# Side-chain swaps in a minibinder against a HicB antitoxin

The target was a HicB family antitoxin from a type II toxin-antitoxin system of Burkholderiales, possibly a single domain of the protein.

Target sequence: MNLNAVIERDLATGLLVGSVPGNPGAHTQGESIEKVRTSLAEVNELLLEEGALQPESEFIATTMLAVA

Starting 94-residue minibinder: MKKKELLEELERRRRRRLRHLSRRSRNSFNFQARLVFKVAEVIKSMKNPKLKEKFYKLIKKHIKETIKDFLKNEKEAKKLIEIIDELFDELLNQ

Backbone model:
Amino acid sequence: MNLNAVIERDLATGLLVGSVPGNPGAHTQGESIEKVRTSLAEVNELLLEEGALQPESEFIATTMLAVA
Amino acid sequence: MKKKELLEELERRRRRRLRHLSRRSRNSFNFQARLVFKVAEVIKSMKNPKLKEKFYKLIKKHIKETIKDFLKNEKEAKKLIEIIDELFDELLNQ
Repeated sequence: MNLNAVIERDLATGLLVGSVPGNPGAHTQGESIEKVRTSLAEVNELLLEEGALQPESEFIATTMLAVA
Repeated sequence: MKKKELLEELERRRRRRLRHLSRRSRNSFNFQARLVFKVAEVIKSMKNPKLKEKFYKLIKKHIKETIKDFLKNEKEAKKLIEIIDELFDELLNQ
């Protein structure tokens, strides 16, 4: 099963947060992209195993916007 | 004591404890707290006690690792972990 993850950097600390859009319990953190990916996979595997991973929405795309 | 007054007192106590820590530790708290608030709601919605415990432990493990890696000061990391544990407990008992 493949999931789309979003990784963001907190500007105050430089620490990373990872999440899976549409999955409220799929949030984690770490110092590196690989740590966040590994930690997020652990979370999602646990939620899927217990049957608690019920997405509220489906990830479709990211897109770029030009703002004035 | 009313629930609102209790929650305000717990927040004041937490702010006092955070003031005795470095700015780096306080910034880490703000970062960690955002995750705690999000996952606490998810944990409260879980009906399977075994799943709640596993998920809670896993999230705490990730937070603890991040705090230790980020702060490098063992004394401050322990204090921050204690504060985060207490915040989690407060939120889960509401």

The site on the target spanned strands bearing Asp10, Leu15, Val17 and His27 to Gln29, nearby loops, and a helical stretch from Lys35 to Glu50. The binder's second and third helices lay against it.

All structures and changes in binding described here were computed, and none was checked by experiment. Each variant was made from the running best and compared with it, and its swaps carried forward only if it took over that role.

## V42Q and F55Y

The binder's Val42 rested on the target's Pro24 and Gly25, and its Phe55 on Gly25, Leu46 and Leu47. Computed binding went up, and this variant became the running best. Gln42 kept valine's contacts, while Tyr55 hydrogen-bonded to the backbone of the target's Gly25. A hydroxyl added to a ring that still packed plausibly helped, although neither swap was tested alone.

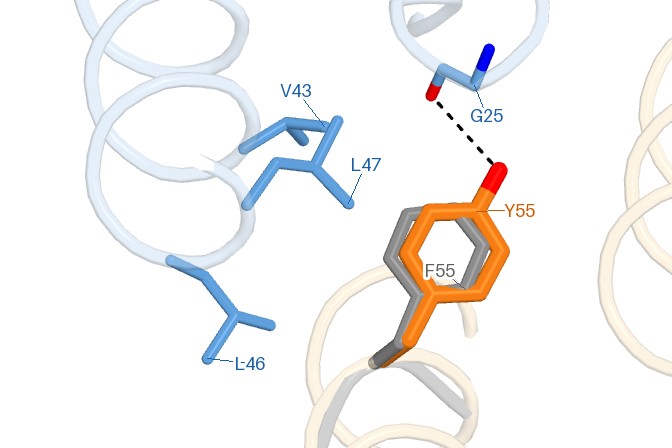
F55Y near the target's Gly25, Leu46 and Leu47, with the old side chain gray, the new one orange and target residues blue. Here and below, any dashes link polar atoms that lie close in one sampled model; the text goes by what most predictions agree on, which may be fewer bonds.

## N27D and H62N

The binder's Asn27 only grazed the target's Ala12 and Thr13, whereas His62 hydrogen-bonded to the target's Thr28 and Glu42 and lay against Ser39. Predicted binding was weaker. Asp27 remained peripheral, and Asn62 bonded to the target's Gln29 backbone instead of histidine's partners. The shorter side chain probably could not bridge strand and helix as well.

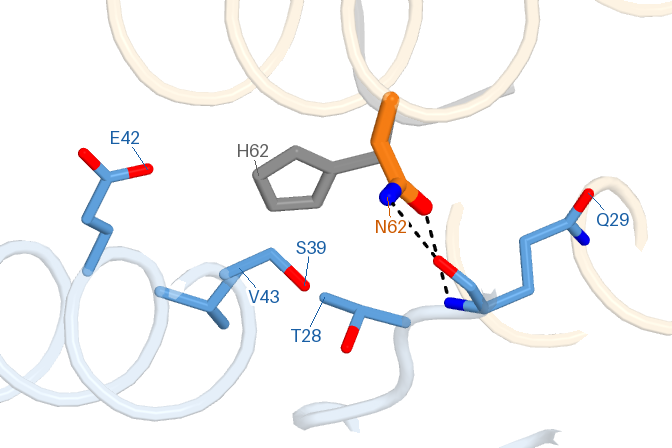
H62N among the target's Thr28, Gln29, Ser39 and Glu42.

## N27D, L35M and V39W

Alongside the peripheral Asn27, this variant changed the binder's Leu35, which covered the target's His27 to Gln29, and Val39, which had no lasting contact. Computed binding was essentially unchanged, and the running best stayed. Trp39 hydrogen-bonded to the target's His27 and covered leucine's former patch, while Met35 shifted to Val17. Gains and losses may have cancelled.

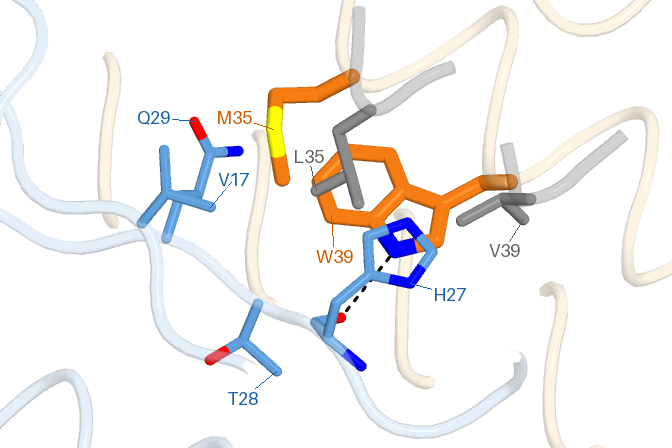
L35M and V39W beside the target's Val17, His27, Thr28 and Gln29.

## N27Q and T66Y

The binder's Thr66, swapped together with Asn27, sat against the target's Leu15 and Gln29. Computed binding went down sharply. Gln27 still made little contact, and Tyr66 traded threonine's partners for the target's Gly30. The ring was probably too bulky here, since the binder's His62 also lost its bond to the target's Thr28.

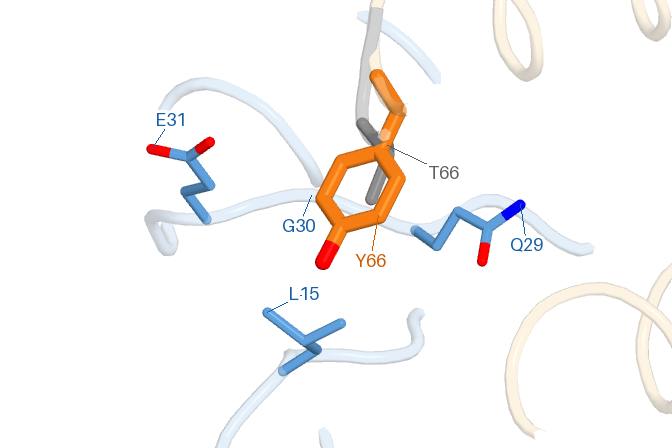
T66Y near the target's Leu15, Gln29 and Gly30.

## K61E and H62W

The binder's Lys61 formed a salt bridge with the target's Glu42, also a partner of His62. Predicted binding was much weaker, and the binder could not be placed reliably. Charge repulsion from Glu61 and crowding by Trp62 were both possible causes.

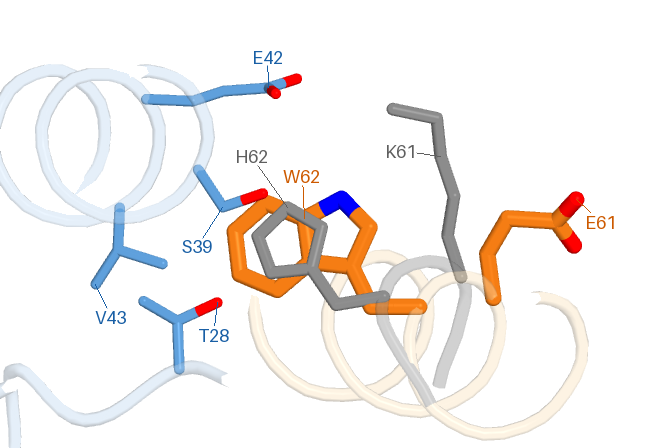
H62W and K61E with the target's Thr28, Ser39 and Glu42.

## N48T and Y55L

The binder's loop residue Asn48 brushed the target's Glu50, and Tyr55 touched Gly25 and Leu47. This pair lowered computed binding. Thr48 made no persistent contact, and Leu55 reached only the target's Leu46. Leucine lacks tyrosine's length and hydroxyl, so the lost backbone bond to Gly25 was a likely cost.

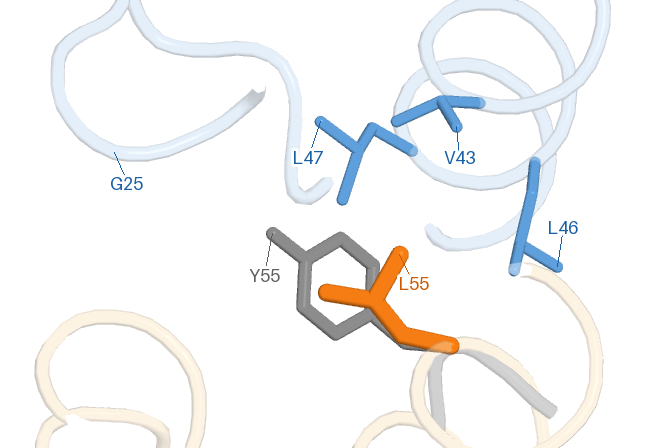
Y55L near the target's Gly25, Leu46 and Leu47.

## H62N and T66I

The binder's His62 linked the target's Thr28 and Glu42, while Thr66 lay on Leu15 and Gln29. Predicted binding became far weaker. Asn62 bonded to the target's Thr28, Ser39 and Gln29 but not Glu42, and Ile66 added Gly30. The salt bridges of the binder's Lys61 and Glu65 vanished, suggesting that the helix sat less well despite its new contacts.

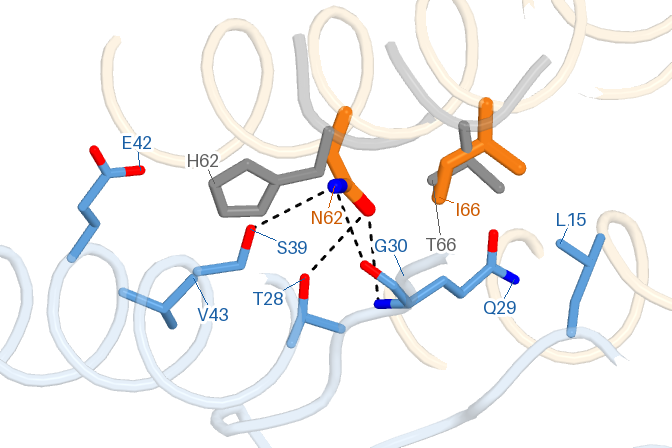
H62N and T66I with the target's Leu15, Thr28, Gln29, Ser39 and Glu42.

## K61H and F70K

The binder's Lys61 paired with the target's Glu42, and Phe70 covered Thr13 and Leu15. Computed binding dropped steeply. His61 found no regular partner, while Lys70 kept the target's Leu15 and bonded to the Thr13 backbone. That bond apparently could not offset losing both a salt bridge and a broad nonpolar surface.

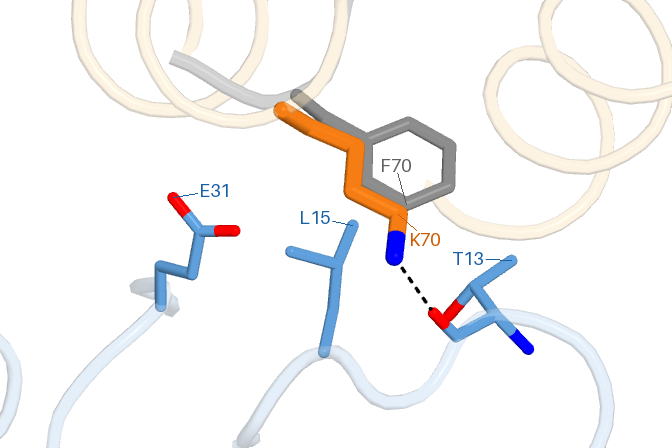
F70K beside the target's Thr13 and Leu15.

## N27D and L35I

The binder's Asn27 lay at the interface edge, and Leu35 spanned the target's His27 to Gln29. Predicted binding weakened. Asp27 settled against the target's Ala12, but Ile35 left His27 and Thr28, touching Val17 and Gln29. Isoleucine branches closer to the backbone, which may have spoiled the fit.

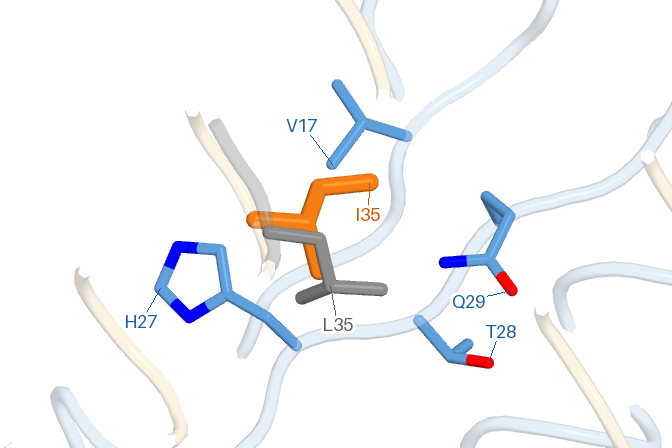
L35I with the target's Val17, His27, Thr28 and Gln29.

## N27D and D69K

Asn27 was swapped here with the binder's Asp69, which lay against the target's likewise negative Glu31. Predicted binding was stronger, giving a new running best. Lys69 still touched Glu31, without a salt bridge, and Asp27 stayed marginal. Relief of charge repulsion was the likeliest explanation, though D69K was not isolated.

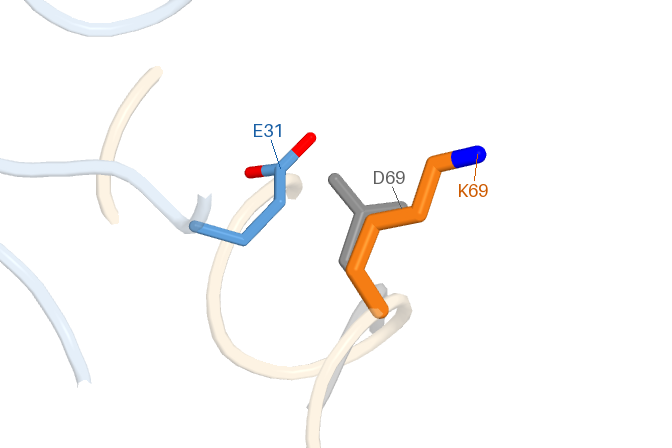
D69K next to the target's Glu31.

## F31I and I63T

The binder's Phe31 contacted the target's Asp10, Leu15, Leu16 and Gln29, while Ile63 scarcely reached Gln29. Computed binding went down a long way. Ile31 gained the target's Thr13 but lost Leu16 and Gln29, and Thr63 remained marginal. Isoleucine's shape may have fitted poorly, or polar Thr63 may have loosened the binder's own packing.

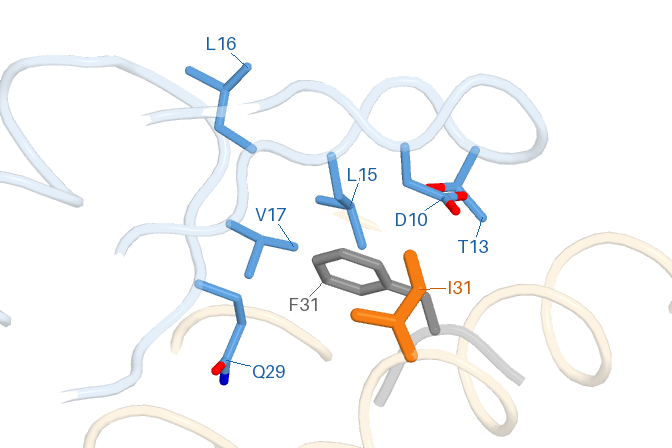
F31I near the target's Asp10, Thr13, Leu15, Leu16 and Gln29.

## R34K and F70Y

The binder's Arg34 made a salt bridge to the target's Asp10, and Phe70 rested on Thr13 and Leu15. Predicted binding held about level, so neither swap was kept. Lys34 and Tyr70 reproduced the old contacts, presumably because the positive charge and the ring both survived.

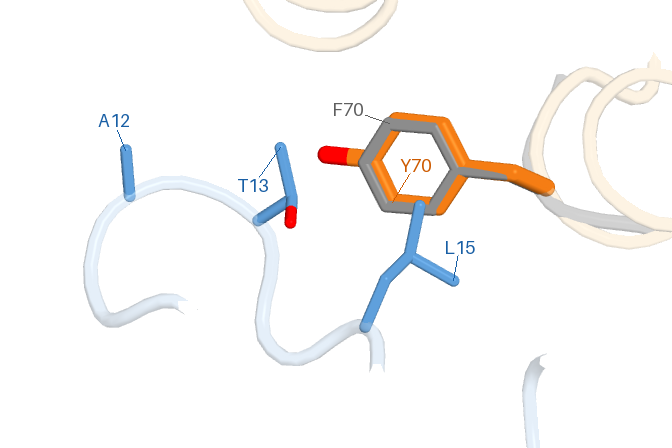
F70Y beside the target's Ala12, Thr13 and Leu15.

## L35M, E65Q and F70M

The binder's Leu35 lay over the target's His27 to Gln29, Glu65 paired with Lys35, and Phe70 covered Thr13 and Leu15. Computed binding suffered a large fall. Met35 kept leucine's contacts, but Gln65 offered only a neutral hydrogen bond, and Met70 lost the target's Thr13. Those latter two changes were the likelier causes.

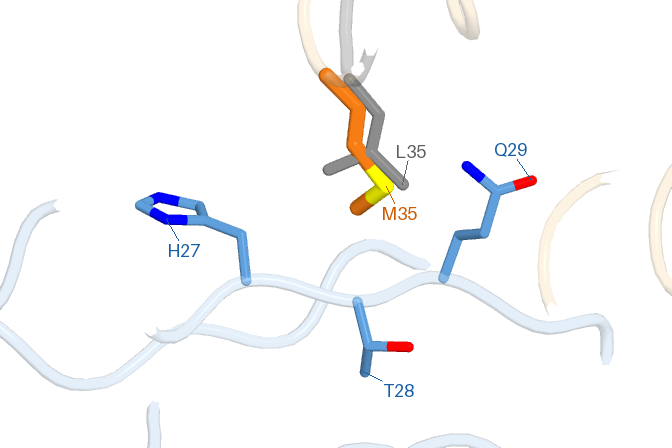
L35M against the target's His27, Thr28 and Gln29.

## F31K and F70Q

The binder's Phe31 and Phe70 both leaned on the target's Leu15, among other residues. Predicted binding was far weaker, with no dependable model of the complex. Two polar replacements probably stripped this patch of its hydrophobic partners.

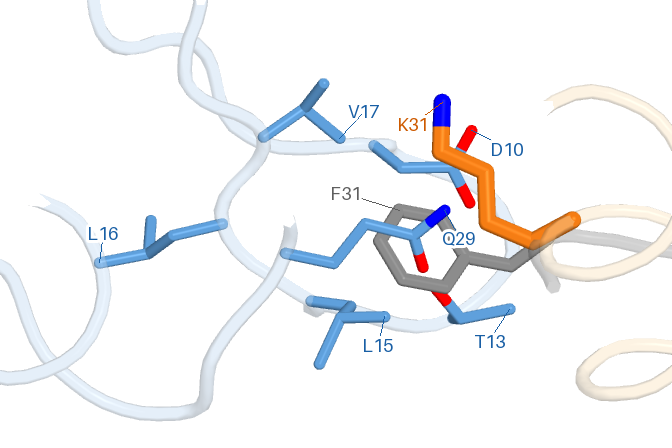
F31K with the target's Asp10, Leu15, Val17 and Gln29.

## Y55Q and I63H

The binder's Tyr55 bonded to the target's Gly25 backbone, and Ile63 just skimmed Gln29. Down went computed binding, by a wide margin. Gln55 bonded to the target's Val43 backbone instead, and His63 stayed marginal. As with leucine, losing tyrosine's reach to Gly25 may have hurt, though His63 could also have disturbed the binder's fold.

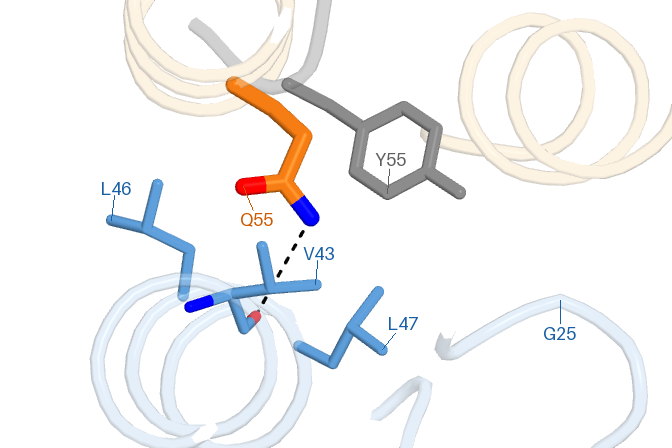
Y55Q near the target's Gly25, Val43 and Leu46.

## H62N and T66I with Asp27 and Lys69 in place

The binder's His62 still bridged the target's Thr28 and Glu42, and Thr66 now touched Gly30 as well as Leu15 and Gln29. Predicted binding was again much weaker. Ile66 matched threonine's contacts, but Asn62 kept only a bond to the target's Gln29 backbone. Asn62 never reached Glu42 in any variant, a plausible shared weakness.

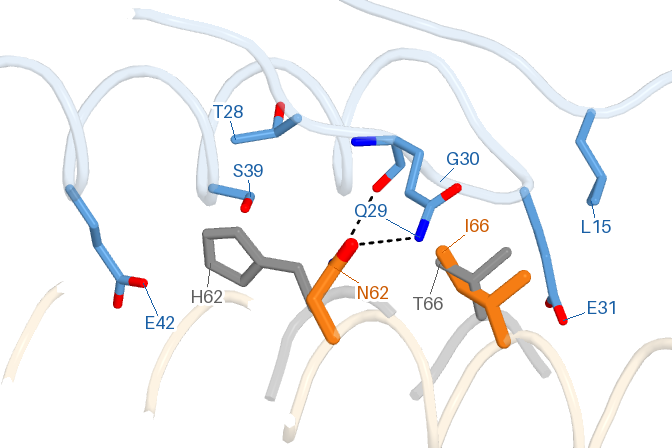
T66I and H62N with the target's Leu15, Thr28, Gln29, Gly30 and Glu42.

## L51M and K61D

The binder's Leu51 touched the target's Leu46 and Glu50, and Lys61 paired with Glu42. Computed binding went down heavily. Met51 added the target's Leu47, while Asp61 had no stable contact. Placing a negative charge near Glu42 probably outweighed any extra packing.

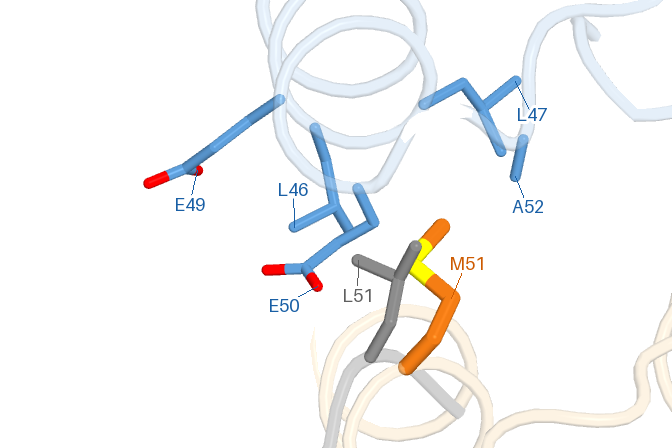
L51M with the target's Leu46, Leu47 and Glu50.

## S28L, F31L and V39W

The binder's Ser28 hardly met the target's Thr13, Phe31 contacted Asp10, Leu15, Leu16 and Gln29, and Val39 had no lasting partner. Computed binding went up, making this the running best. Leu28 packed against the target's Thr13, Leu31 against Asp10, Leu15 and Val17, and Trp39 against His27, also bonding to its backbone.

Broader coverage of the strands and adjoining loop probably helped, but no single swap could be credited. The gain came despite the loss of Lys61's salt bridge, so that contact was not indispensable.

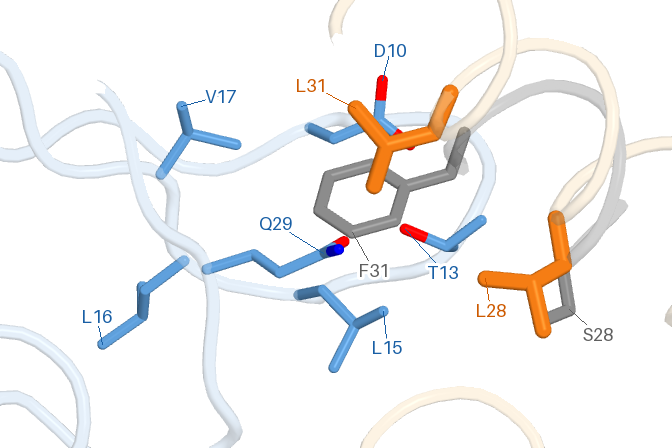
F31L and S28L with the target's Asp10, Thr13, Leu15 and Val17.

## What the target wants from a binder

That last variant was the best overall, with a confidently modelled interface and far stronger predicted binding than the start. It carried N27D, S28L, F31L, V39W, V42Q, F55Y and D69K.

Final sequence: MKKKELLEELERRRRRRLRHLSRRSRDLFNLQARLVFKWAEQIKSMKNPKLKEKYYKLIKKHIKETIKKFLKNEKEAKKLIEIIDELFDELLNQ

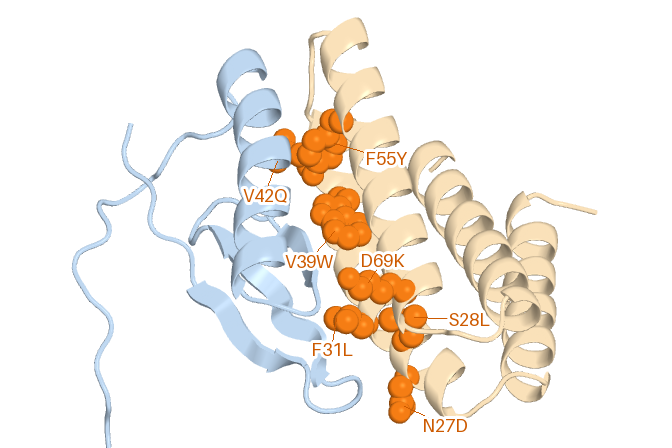
The final complex, with the target pale blue, the binder pale orange and side chains that differ from the start as orange spheres.

Because swaps came in groups, each preference is an inference. Over the target's strands, the predictions favored nonpolar binder residues: leucine at 28 and 35, leucine or phenylalanine at 31, and an aromatic ring at 70. Tryptophan at 39 was favored in combination with Leu28 and Leu31. They also favored Tyr55 reaching the target's Gly25 backbone, His62 bonding to its Glu42, and a small threonine at binder position 66.

For charge, the predictions favored a positive residue at binder position 34 facing the target's Asp10, Glu65 facing its Lys35, and lysines at 61 and 69 near its Glu42 and Glu31. They argued against acids at binder positions 61 and 69, isoleucine at 31 or 35, lysine or glutamine over the target's Leu15, bulky rings at 62 or 66, and shorter replacements for Tyr55 or His62.